Mutating a minibinder against an alphaproteobacterial response regulator

The target was a two-component response regulator from Alphaproteobacteria, or possibly one domain of it.

Target sequence: MRKRGRVLVVEDEFLISMLTEDMLDNLGFEITTVAATLGEGLAAARDADVDVAVLDINLRGDTSYPIAEMLLARGIPFVFTSGYGKTGIDPRYAEAQVLQKPFTEQSLDAAISRSVNARGDGDYLAFKRPDE

Starting binder sequence: SPSPAAIGKLFIKIGMLLIKFIDESDNEEQKALAQAAINVLQEFSEILKPTGLTDEQLAEAIRRTAGYVSGLPEDVQREFAEEVERVL

Predicted complex (target, then binder):
């Protein structure tokens, strides 16, 4: 029973949340903390004991950027997910992993691995901090 | 009548089948059909979450999804039918 870590999932669409959780379980991650709103996501980003996060950019009219900001402050790597046909991202997050929906278990694994490896080798926050 | 948990598992199985097809196919028309089927499942999942589905709602979800799946290759149609029969 080796777990690859704990994952925060922030996703307001229930089918997508169920699919993402199933993929993460198959990939060997621990049962995730799941947030469906900006408020829930902010609380989780502040308090939850997680190793990586998967963040939908759009949460029913809000963006998840405040959640991403809190995760950066805590040094927690993350992957954005983007809705079908959507392409823009705030320049602050130009180097973040962005995964286009619909995504596969394999593409999710690759995106998480790249985000985590960037943290481990050159610390994701370290590259961000020079802009403070 | 299948439980809300069993319906959720069905939606996950069908969703994963359709995502795999979209990832592996070069046929844009068929990929659009697969995406439309996913959108039907997404619509009904929003009902499933708070209350579960009645038998009539589940049948409607399956019928609408099958309408799109009928335009996909035979092996995808067969896998879809197998998953539905496992629950119903």
């Amino acid at each position: 029973m080796r777990k690859r870590g704990r994952v925060l999932v922030v996703e307001d669409e229930f089918l997508i949340s169920m699919l993402t959780e199933d993929m993460l379980d198959n990939l060997g991650f621990e049962i995730t903390t799941v947030a469906a709103t900006l408020g829930e996501g902010l609380a989780a980003a502040r308090d939850a004991d997680v190793d990586v996060a998967v963040l939908d950019i759009n949460l029913r009219g809000d963006t998840s950027y405040p959640i991403a900001e809190m995760l950066l402050a805590r040094g927690i790597p993350f992957v954005f997910t983007s809705g079908y046909g959507k392409t823009g991202i705030d320049p602050r997050y130009a180097e973040a992993q962005v995964l286009q929906k619909p995504f596969t278990e394999q593409s999710l694994d690759a995106a998480i691995s790249r985000s985590v490896n960037a943290r481990g080798d050159g610390d994701y926050l370290a590259f961000k901090r020079p802009d403070e | 009548s299948p439980s809300p948990a069993a319906i959720g598992k069905l939606f996950i199985k069908i969703g994963m089948l359709l995502i795999k097809f979209i990832d592996e196919s070069d046929n844009e028309e068929q990929k659009a059909l697969a995406q439309a089927a996913i959108n039907v499942l997404q619509e009904f999942s929003e009902i499933l979450k708070p209350t579960g589905l009645t038998d009539e709602q589940l049948a409607e979800a399956i019928r609408r999804t099958a309408g799109y799946v009928s335009g996909l290759p035979e092996d995808v149609q067969r896998e879809f039918a197998e998953e539905v029969e496992r629950v119903l």

All structures and binding effects described here were computed rather than measured, so however plausible, they remain predictions.

The predicted outcome of G15A+A32R for engagement of the target was an improvement. G15, in the binder's first helix, had only grazed the target's L19, whereas alanine rested against both L15 and L19. A methyl group suits such a leucine surface, and alanine also favors a helix more than glycine does. Position 32, in the second helix, made no lasting contact before or after, so G15A was the likelier contributor, though it was not tested alone. This mutant became the running best.

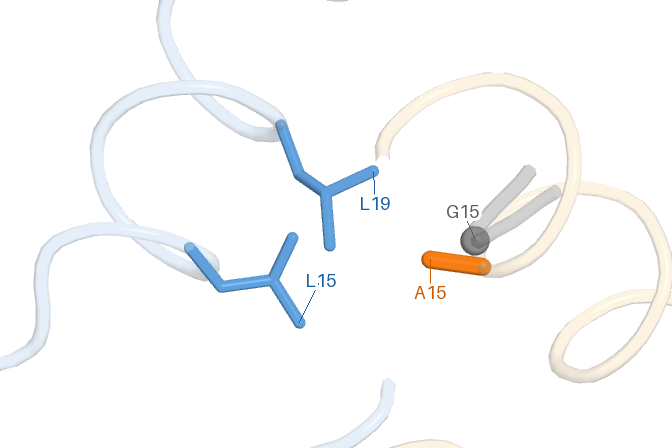
G15A beside the target's L15 and L19, with the old side chain gray, the new one orange and target residues blue, as in all the close-ups. Dashes in these pictures mark polar contacts in a single prediction; a bond that most other predictions lack is treated as absent in the text.

The Q42E+K49R mutant was expected to bind more weakly than the running best. Q42, in the binder's second helix, lay against the target's E13 and L15 and hydrogen-bonded to the L15 backbone. Glutamate preserved all this but brought a negative charge close to E13. Further along the helix, R49 kept lysine's contact with the target's F14 but placed its positive charge near the target's R60. Either repulsion could have caused the loss, and neither mutation was kept.

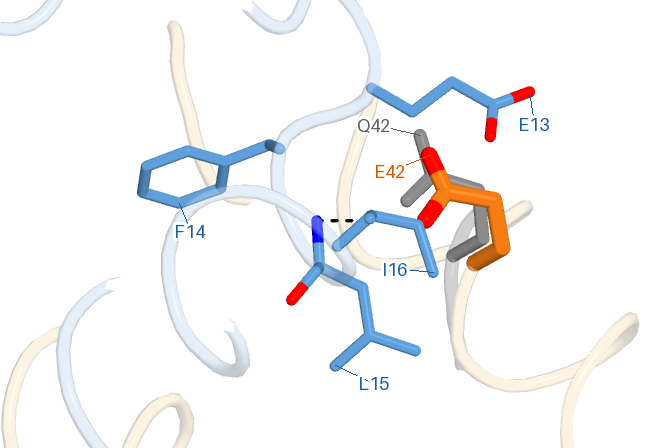
Q42E with the target's E13, F14, L15 and I16.

The next change to the binder was I38M+E46Q, and the predicted result for binding was a steep decline. Both positions lay in the second helix, where I38 had just brushed the target's L15 and E46 had made a hydrogen bond to the target's F14 backbone and a salt bridge with its R60. The mutant could not be placed reliably on the target, so its contacts were unknown. Glutamine lacks the charge for that salt bridge, but the longer methionine may also have interfered. The pair was dropped.

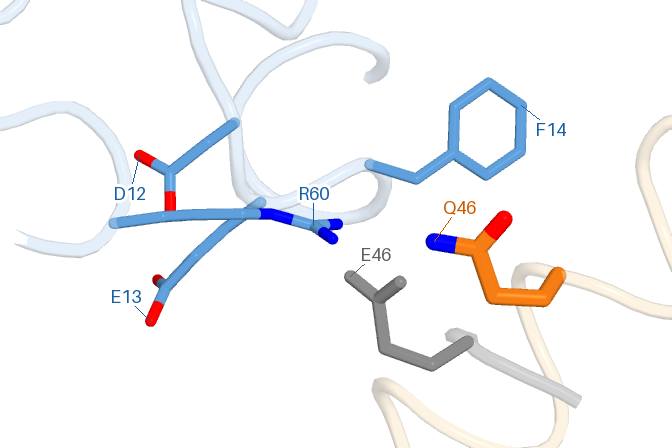
E46Q with the target's D12, E13, F14 and R60.

Predicted affinity for A15E+E46D was severely compromised, and again no trustworthy bound arrangement emerged. Glutamate at binder position 15 would have pushed a charge against the target's L15 and L19, where alanine had fitted. Aspartate at 46 kept the negative charge but, being a carbon shorter, may have struggled to reach the target's F14 backbone and R60. Both explanations were inferences, and the running best stood.

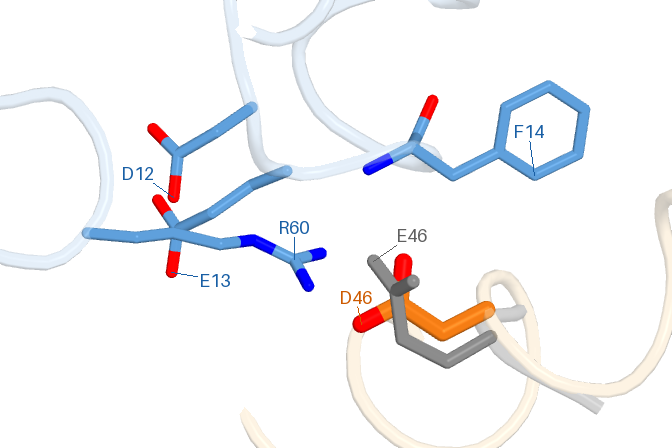
E46D, laid onto the earlier design's pose, with the target's D12, E13, F14 and R60.

Against the running best, Q42F+K49M likely lost on binding by a wide margin. No dependable model of the complex was available to show why. Phenylalanine cannot reproduce the side-chain hydrogen bonding of the binder's Q42, and its rigid ring may have crowded the target's E13 and L15. Methionine at 49 could in principle have lain against the target's F14 as lysine had, but its effect could not be separated. Both were discarded.

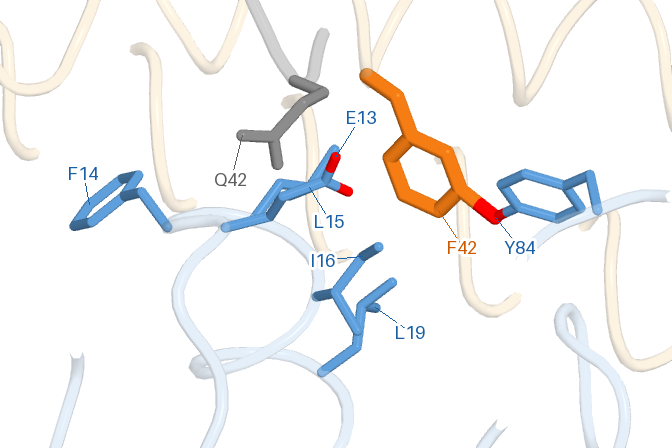
Q42F with the target's E13, F14, L15, I16, L19 and Y84.

For K13R+Q35M, the computed effect on target engagement was an improvement. Q35, in the binder's second helix, had scarcely reached the target's loop residue P102, while methionine settled against it. A flexible, nonpolar side chain is a reasonable partner for a proline ring and may have accounted for the gain. Position 13, in the first helix, held no persistent target contact as lysine or arginine, although an indirect effect remained possible. Both mutations joined the running best.

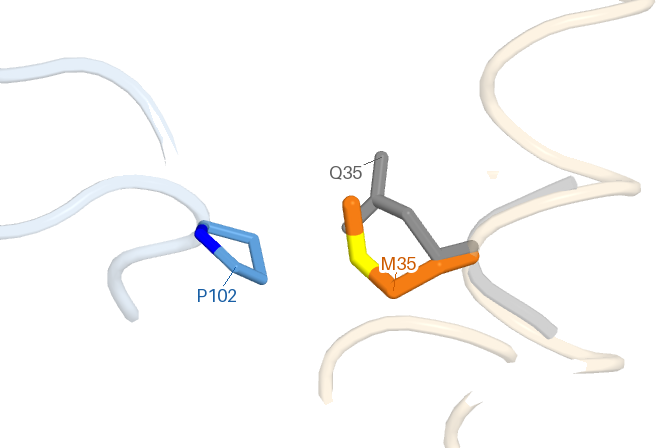
Q35M with the target's P102.

The D23A+S45A mutant was expected to bind about as well as the running best. D23, in the binder's first helix, had leaned on the target's T104, which alanine only skimmed. S45, in the second helix, had contacted the target's F14 and L15 and hydrogen-bonded to the L15 backbone, and alanine retained just the L15 contact. The tie suggested that the lost interactions were worth little, or that alanine's helix preference offset them. The running best kept D23 and S45.

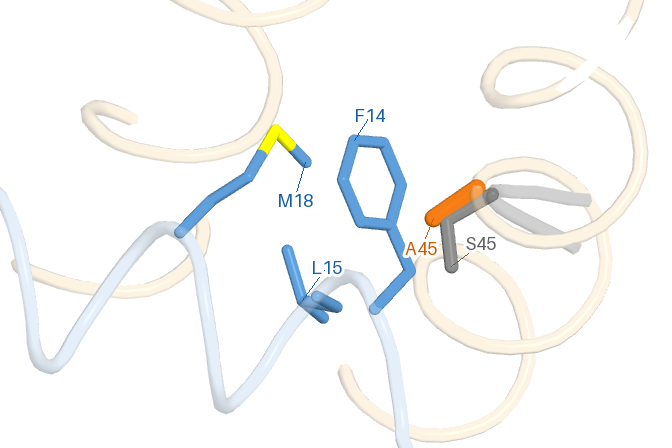
S45A with the target's F14, L15 and M18.

The binder was next given I12N+A15R, and modelled binding fell sharply. In the first helix, I12 had covered the target's M18 and L19, and A15 its L15 and L19. The mutant's position on the target was too uncertain to yield contacts. Placing a polar amide and a long, charged side chain over this hydrophobic patch probably spoiled the fit, though the blame could not be divided. Neither was retained.

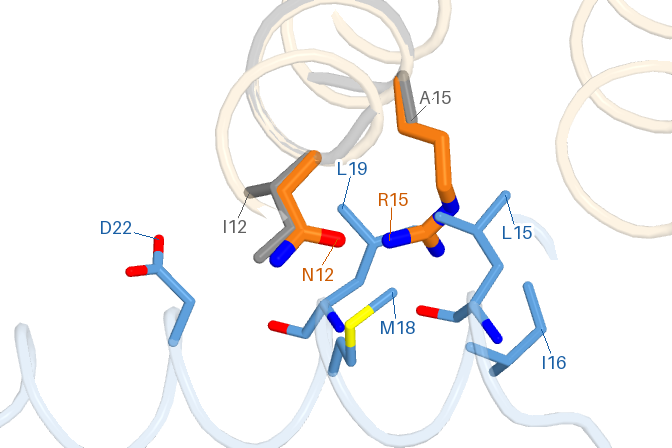
I12N+A15R, laid onto the earlier design's pose, with the target's L15, I16, M18, L19 and D22.

Computed affinity for S45A+E46K was badly compromised. The binder's A45 again kept only its contact with the target's L15. K46 gave up glutamate's hydrogen bond to the target's F14 backbone and formed a salt bridge with its E13 instead. The binder seemed to shift: Q42 reached the target's I16, while I12 left the target's L19 and M16 left both L19 and M23. Since S45A had been tolerated alongside D23A, the charge reversal was the stronger suspect, and its new salt bridge evidently did not compensate. The mutant was set aside.

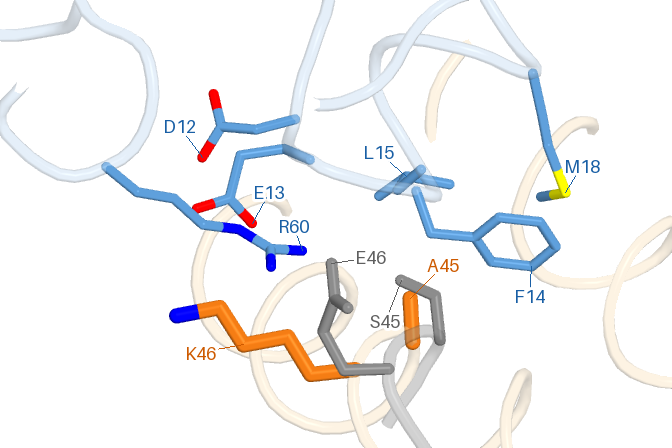
S45A+E46K with the target's D12, E13, F14, L15, M18 and R60.

Compared with the running best, I12M+Q42M likely lost on binding. The binder's M12 kept the contacts with the target's M18 and L19 and extended to D22. M42 lay against the target's L15 and I16 but lost the E13 contact and the hydrogen bond to the L15 backbone. The binder's S45 also lost its bond to that backbone, and its M16 separated from the target's M23. New nonpolar contact apparently did not repay the lost hydrogen bonds, so I12 and Q42 stayed.

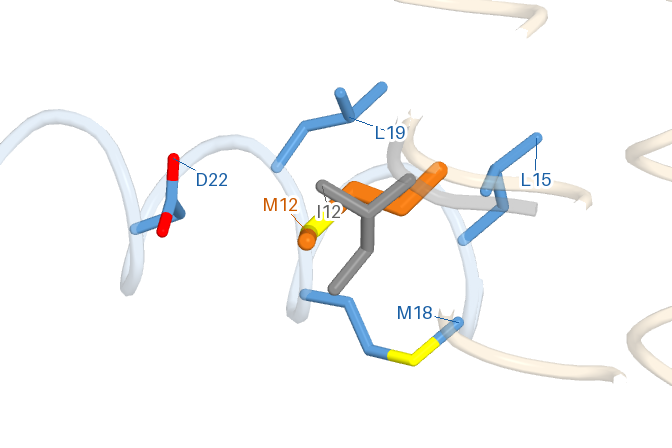
I12M with the target's L15, M18, L19 and D22.

The predicted outcome of L41I+Q42F for target engagement was a large loss. L41, in the binder's second helix, had made only glancing contact with the target's L15, and this mutant gave no credible bound structure. Phenylalanine at 42 had now fared badly with different partners, which pointed to the ring as a poor substitute for glutamine's amide. Isoleucine, less favorable in a helix than leucine, may have added to the cost. The running best was unchanged.

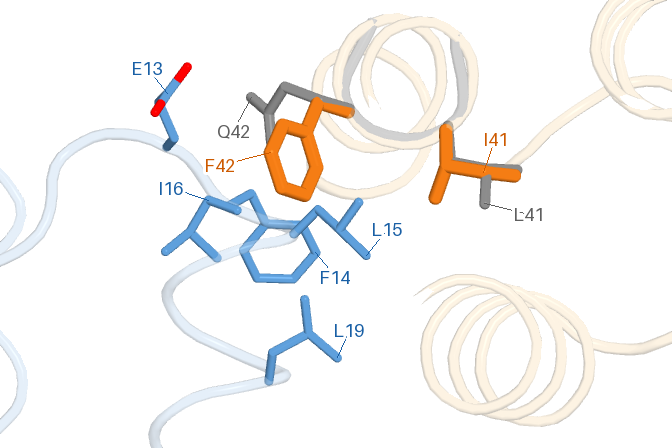
L41I+Q42F, laid onto the earlier design's pose, with the target's E13, F14, L15, I16 and L19.

The M16R+N39D mutant was predicted to bind more strongly than the running best. M16, in the binder's first helix, had rested on the target's L19 and M23. Arginine gave up M23, kept L19 and formed salt bridges with the target's D22 and E105. Its hydrocarbon stem and charged tip suited a site where a hydrophobic patch meets acidic residues. That probably outweighed the contacts lost between binder I12 and target L19, and between binder M35 and target P102. Position 39, in the second helix, had no consistent target contact in either form. Both mutations were carried forward.

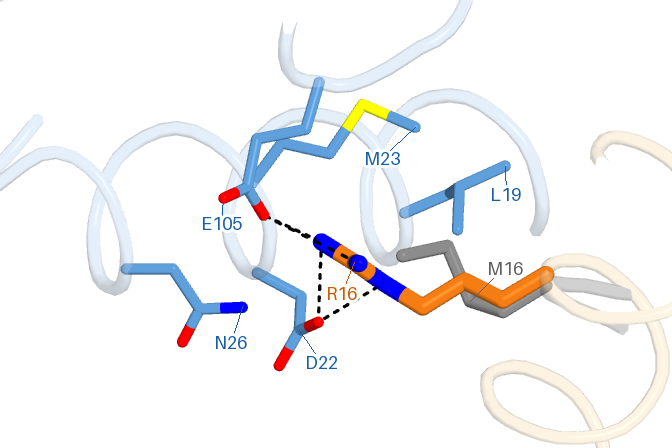
M16R with the target's L19, D22, M23, N26 and E105.

Changing the binder by R16Q+E46Q brought a decline in predicted binding. Q16 hydrogen-bonded to the target's D22 but lost the L19 contact and the salt bridges to D22 and E105. Q46 kept the bond to the target's F14 backbone without the salt bridge to R60. Elsewhere, the binder's A15 and M35 regained the target's L15 and P102, respectively, and its I12 left the target's D22. Neutral hydrogen bonds seemed a poor replacement for charge pairing, at one site or both. The mutant was not kept.

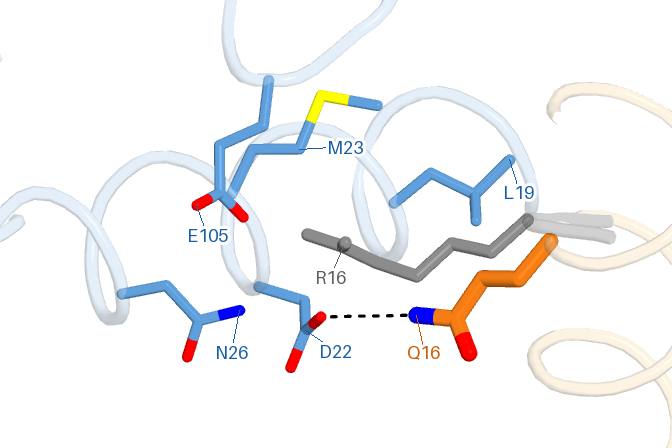
R16Q with the target's L19, D22, M23, N26 and E105.

Expected affinity for I22L+E46W was compromised. I22, in the binder's first helix, had sat against the target's P102, which leucine hardly reached, although the binder's M35 returned to that proline. W46 lay against the target's E13 and R60 but made neither the F14 backbone hydrogen bond nor the salt bridge. Bulk apparently could not stand in for glutamate's polar interactions, and the looser fit at 22 may have contributed. Both were rejected.

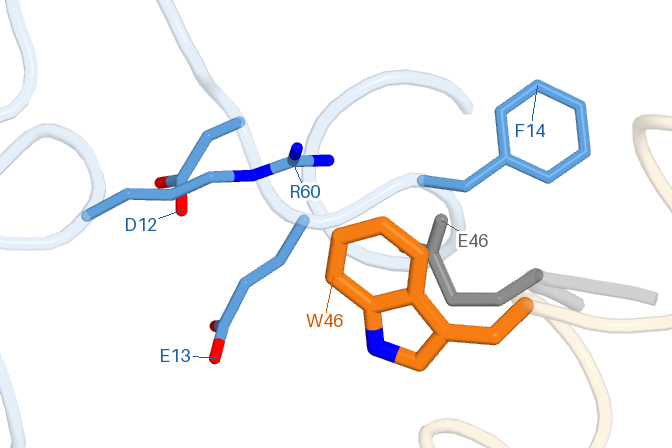
E46W with the target's D12, E13, F14 and R60.

Against the running best, F11I+L48F likely lost on binding. Position 11, in the binder's first helix, only grazed the target's L15 with either side chain. In the second helix, F48 reached the target's F14, with which leucine had held no stable contact. The binder's S45 lost F14, while its M35 regained the target's P102. These contacts did not clearly explain the loss, and altered packing within the binder was one possibility. F11 and L48 remained.

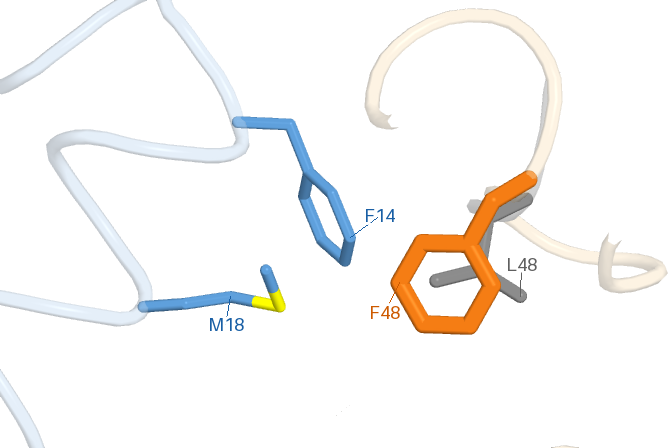
L48F with the target's F14 and M18.

For Q42H+E46H, the modelled effect on target engagement was a large loss. The binder's H42 touched and hydrogen-bonded to the target's E13 but left L15 and its backbone. H46 only brushed E13, abandoning the target's F14 backbone and R60. The binder's S45 also lost F14, though its M35 again met the target's P102. The second helix had thus given up much of its hold on F14 and L15, for which a bond to E13 was apparently no substitute. Neither histidine was adopted.

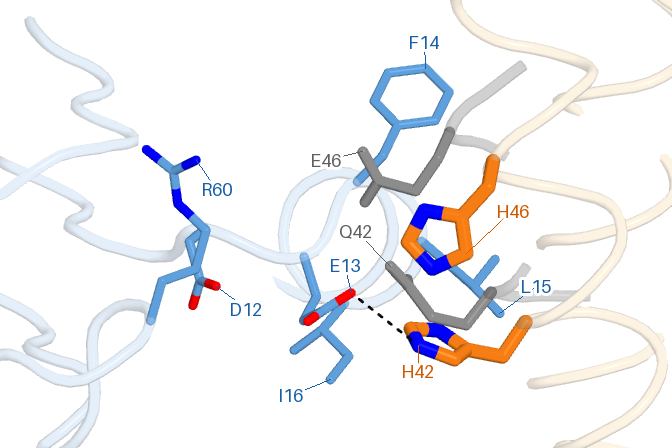
Q42H+E46H with the target's D12, E13, F14, L15, I16 and R60.

The I12K+R16E mutant was expected to bind far more weakly than the running best. The binder's K12 kept the contacts with the target's M18 and D22, added L19 and formed a salt bridge with D22. E16 still touched the target's L19 but replaced arginine's salt bridges with a like charge near D22. The binder's S45 lost its F14 contact and its bond to the L15 backbone. The reversal at 16 was a plausible cause, as was a charge at 12 over hydrophobic residues. The pair was discarded.

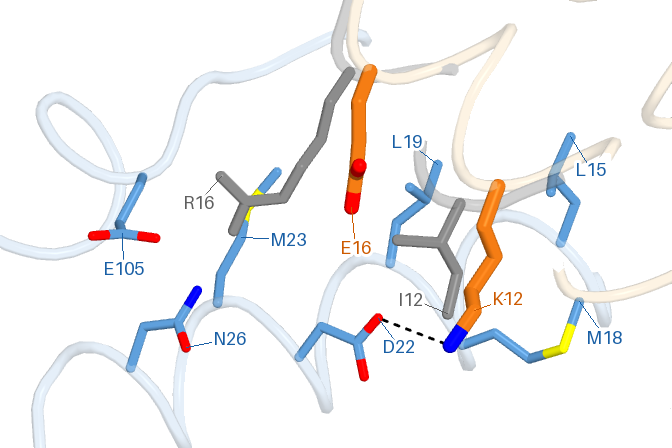
I12K+R16E with the target's L15, M18, L19, D22, M23, N26 and E105.

The best design overall was therefore the one reached with M16R+N39D, carrying K13R+G15A+M16R+A32R+Q35M+N39D relative to the start. It was predicted to bind far better than the starting binder, with a confidently modelled interface.

Final binder sequence: SPSPAAIGKLFIRIARLLIKFIDESDNEEQKRLAMAAIDVLQEFSEILKPTGLTDEQLAEAIRRTAGYVSGLPEDVQREFAEEVERVL

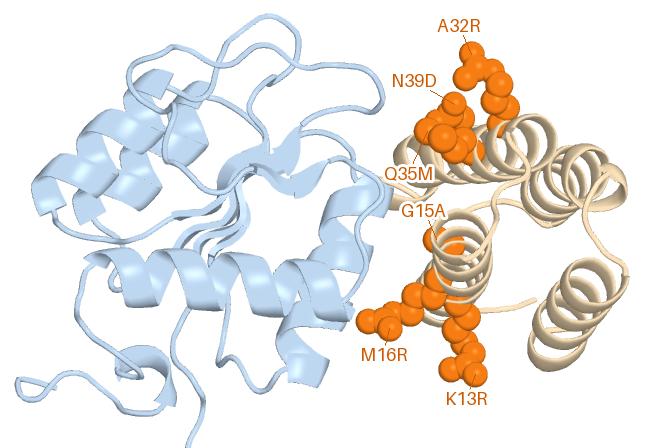
The whole final complex, with the target pale blue, the binder pale orange and the side chains that differ from the start as orange spheres.

On the binder's first helix, the predictions favored a hydrophobic I12 against the target's M18, a small A15 against its L19, and R16 lying across L19 to pair with D22 and E105. The binder's I19 covered the target's L19, P102 and T104 but was never varied, and its I22 also met P102. On the second helix, a nonpolar M35 was favored, lying against the target's Y84 in the final model and P102 in several others.

The predictions also favored keeping the binder's Q42, for its hydrogen bond to the target's L15 backbone, and E46, for the target's F14 backbone and R60. Every mutant that replaced either was predicted to bind worse. The binder's K49 lay against F14, while its D23 and S45 appeared more tolerant. Because mutations came in pairs, these assignments remained inferences. The predictions argued against polar or charged residues at binder positions 12 and 15, acids near the target's E13 or D22, positive charges near its R60, and trading hydrogen bonds to its backbone for extra bulk.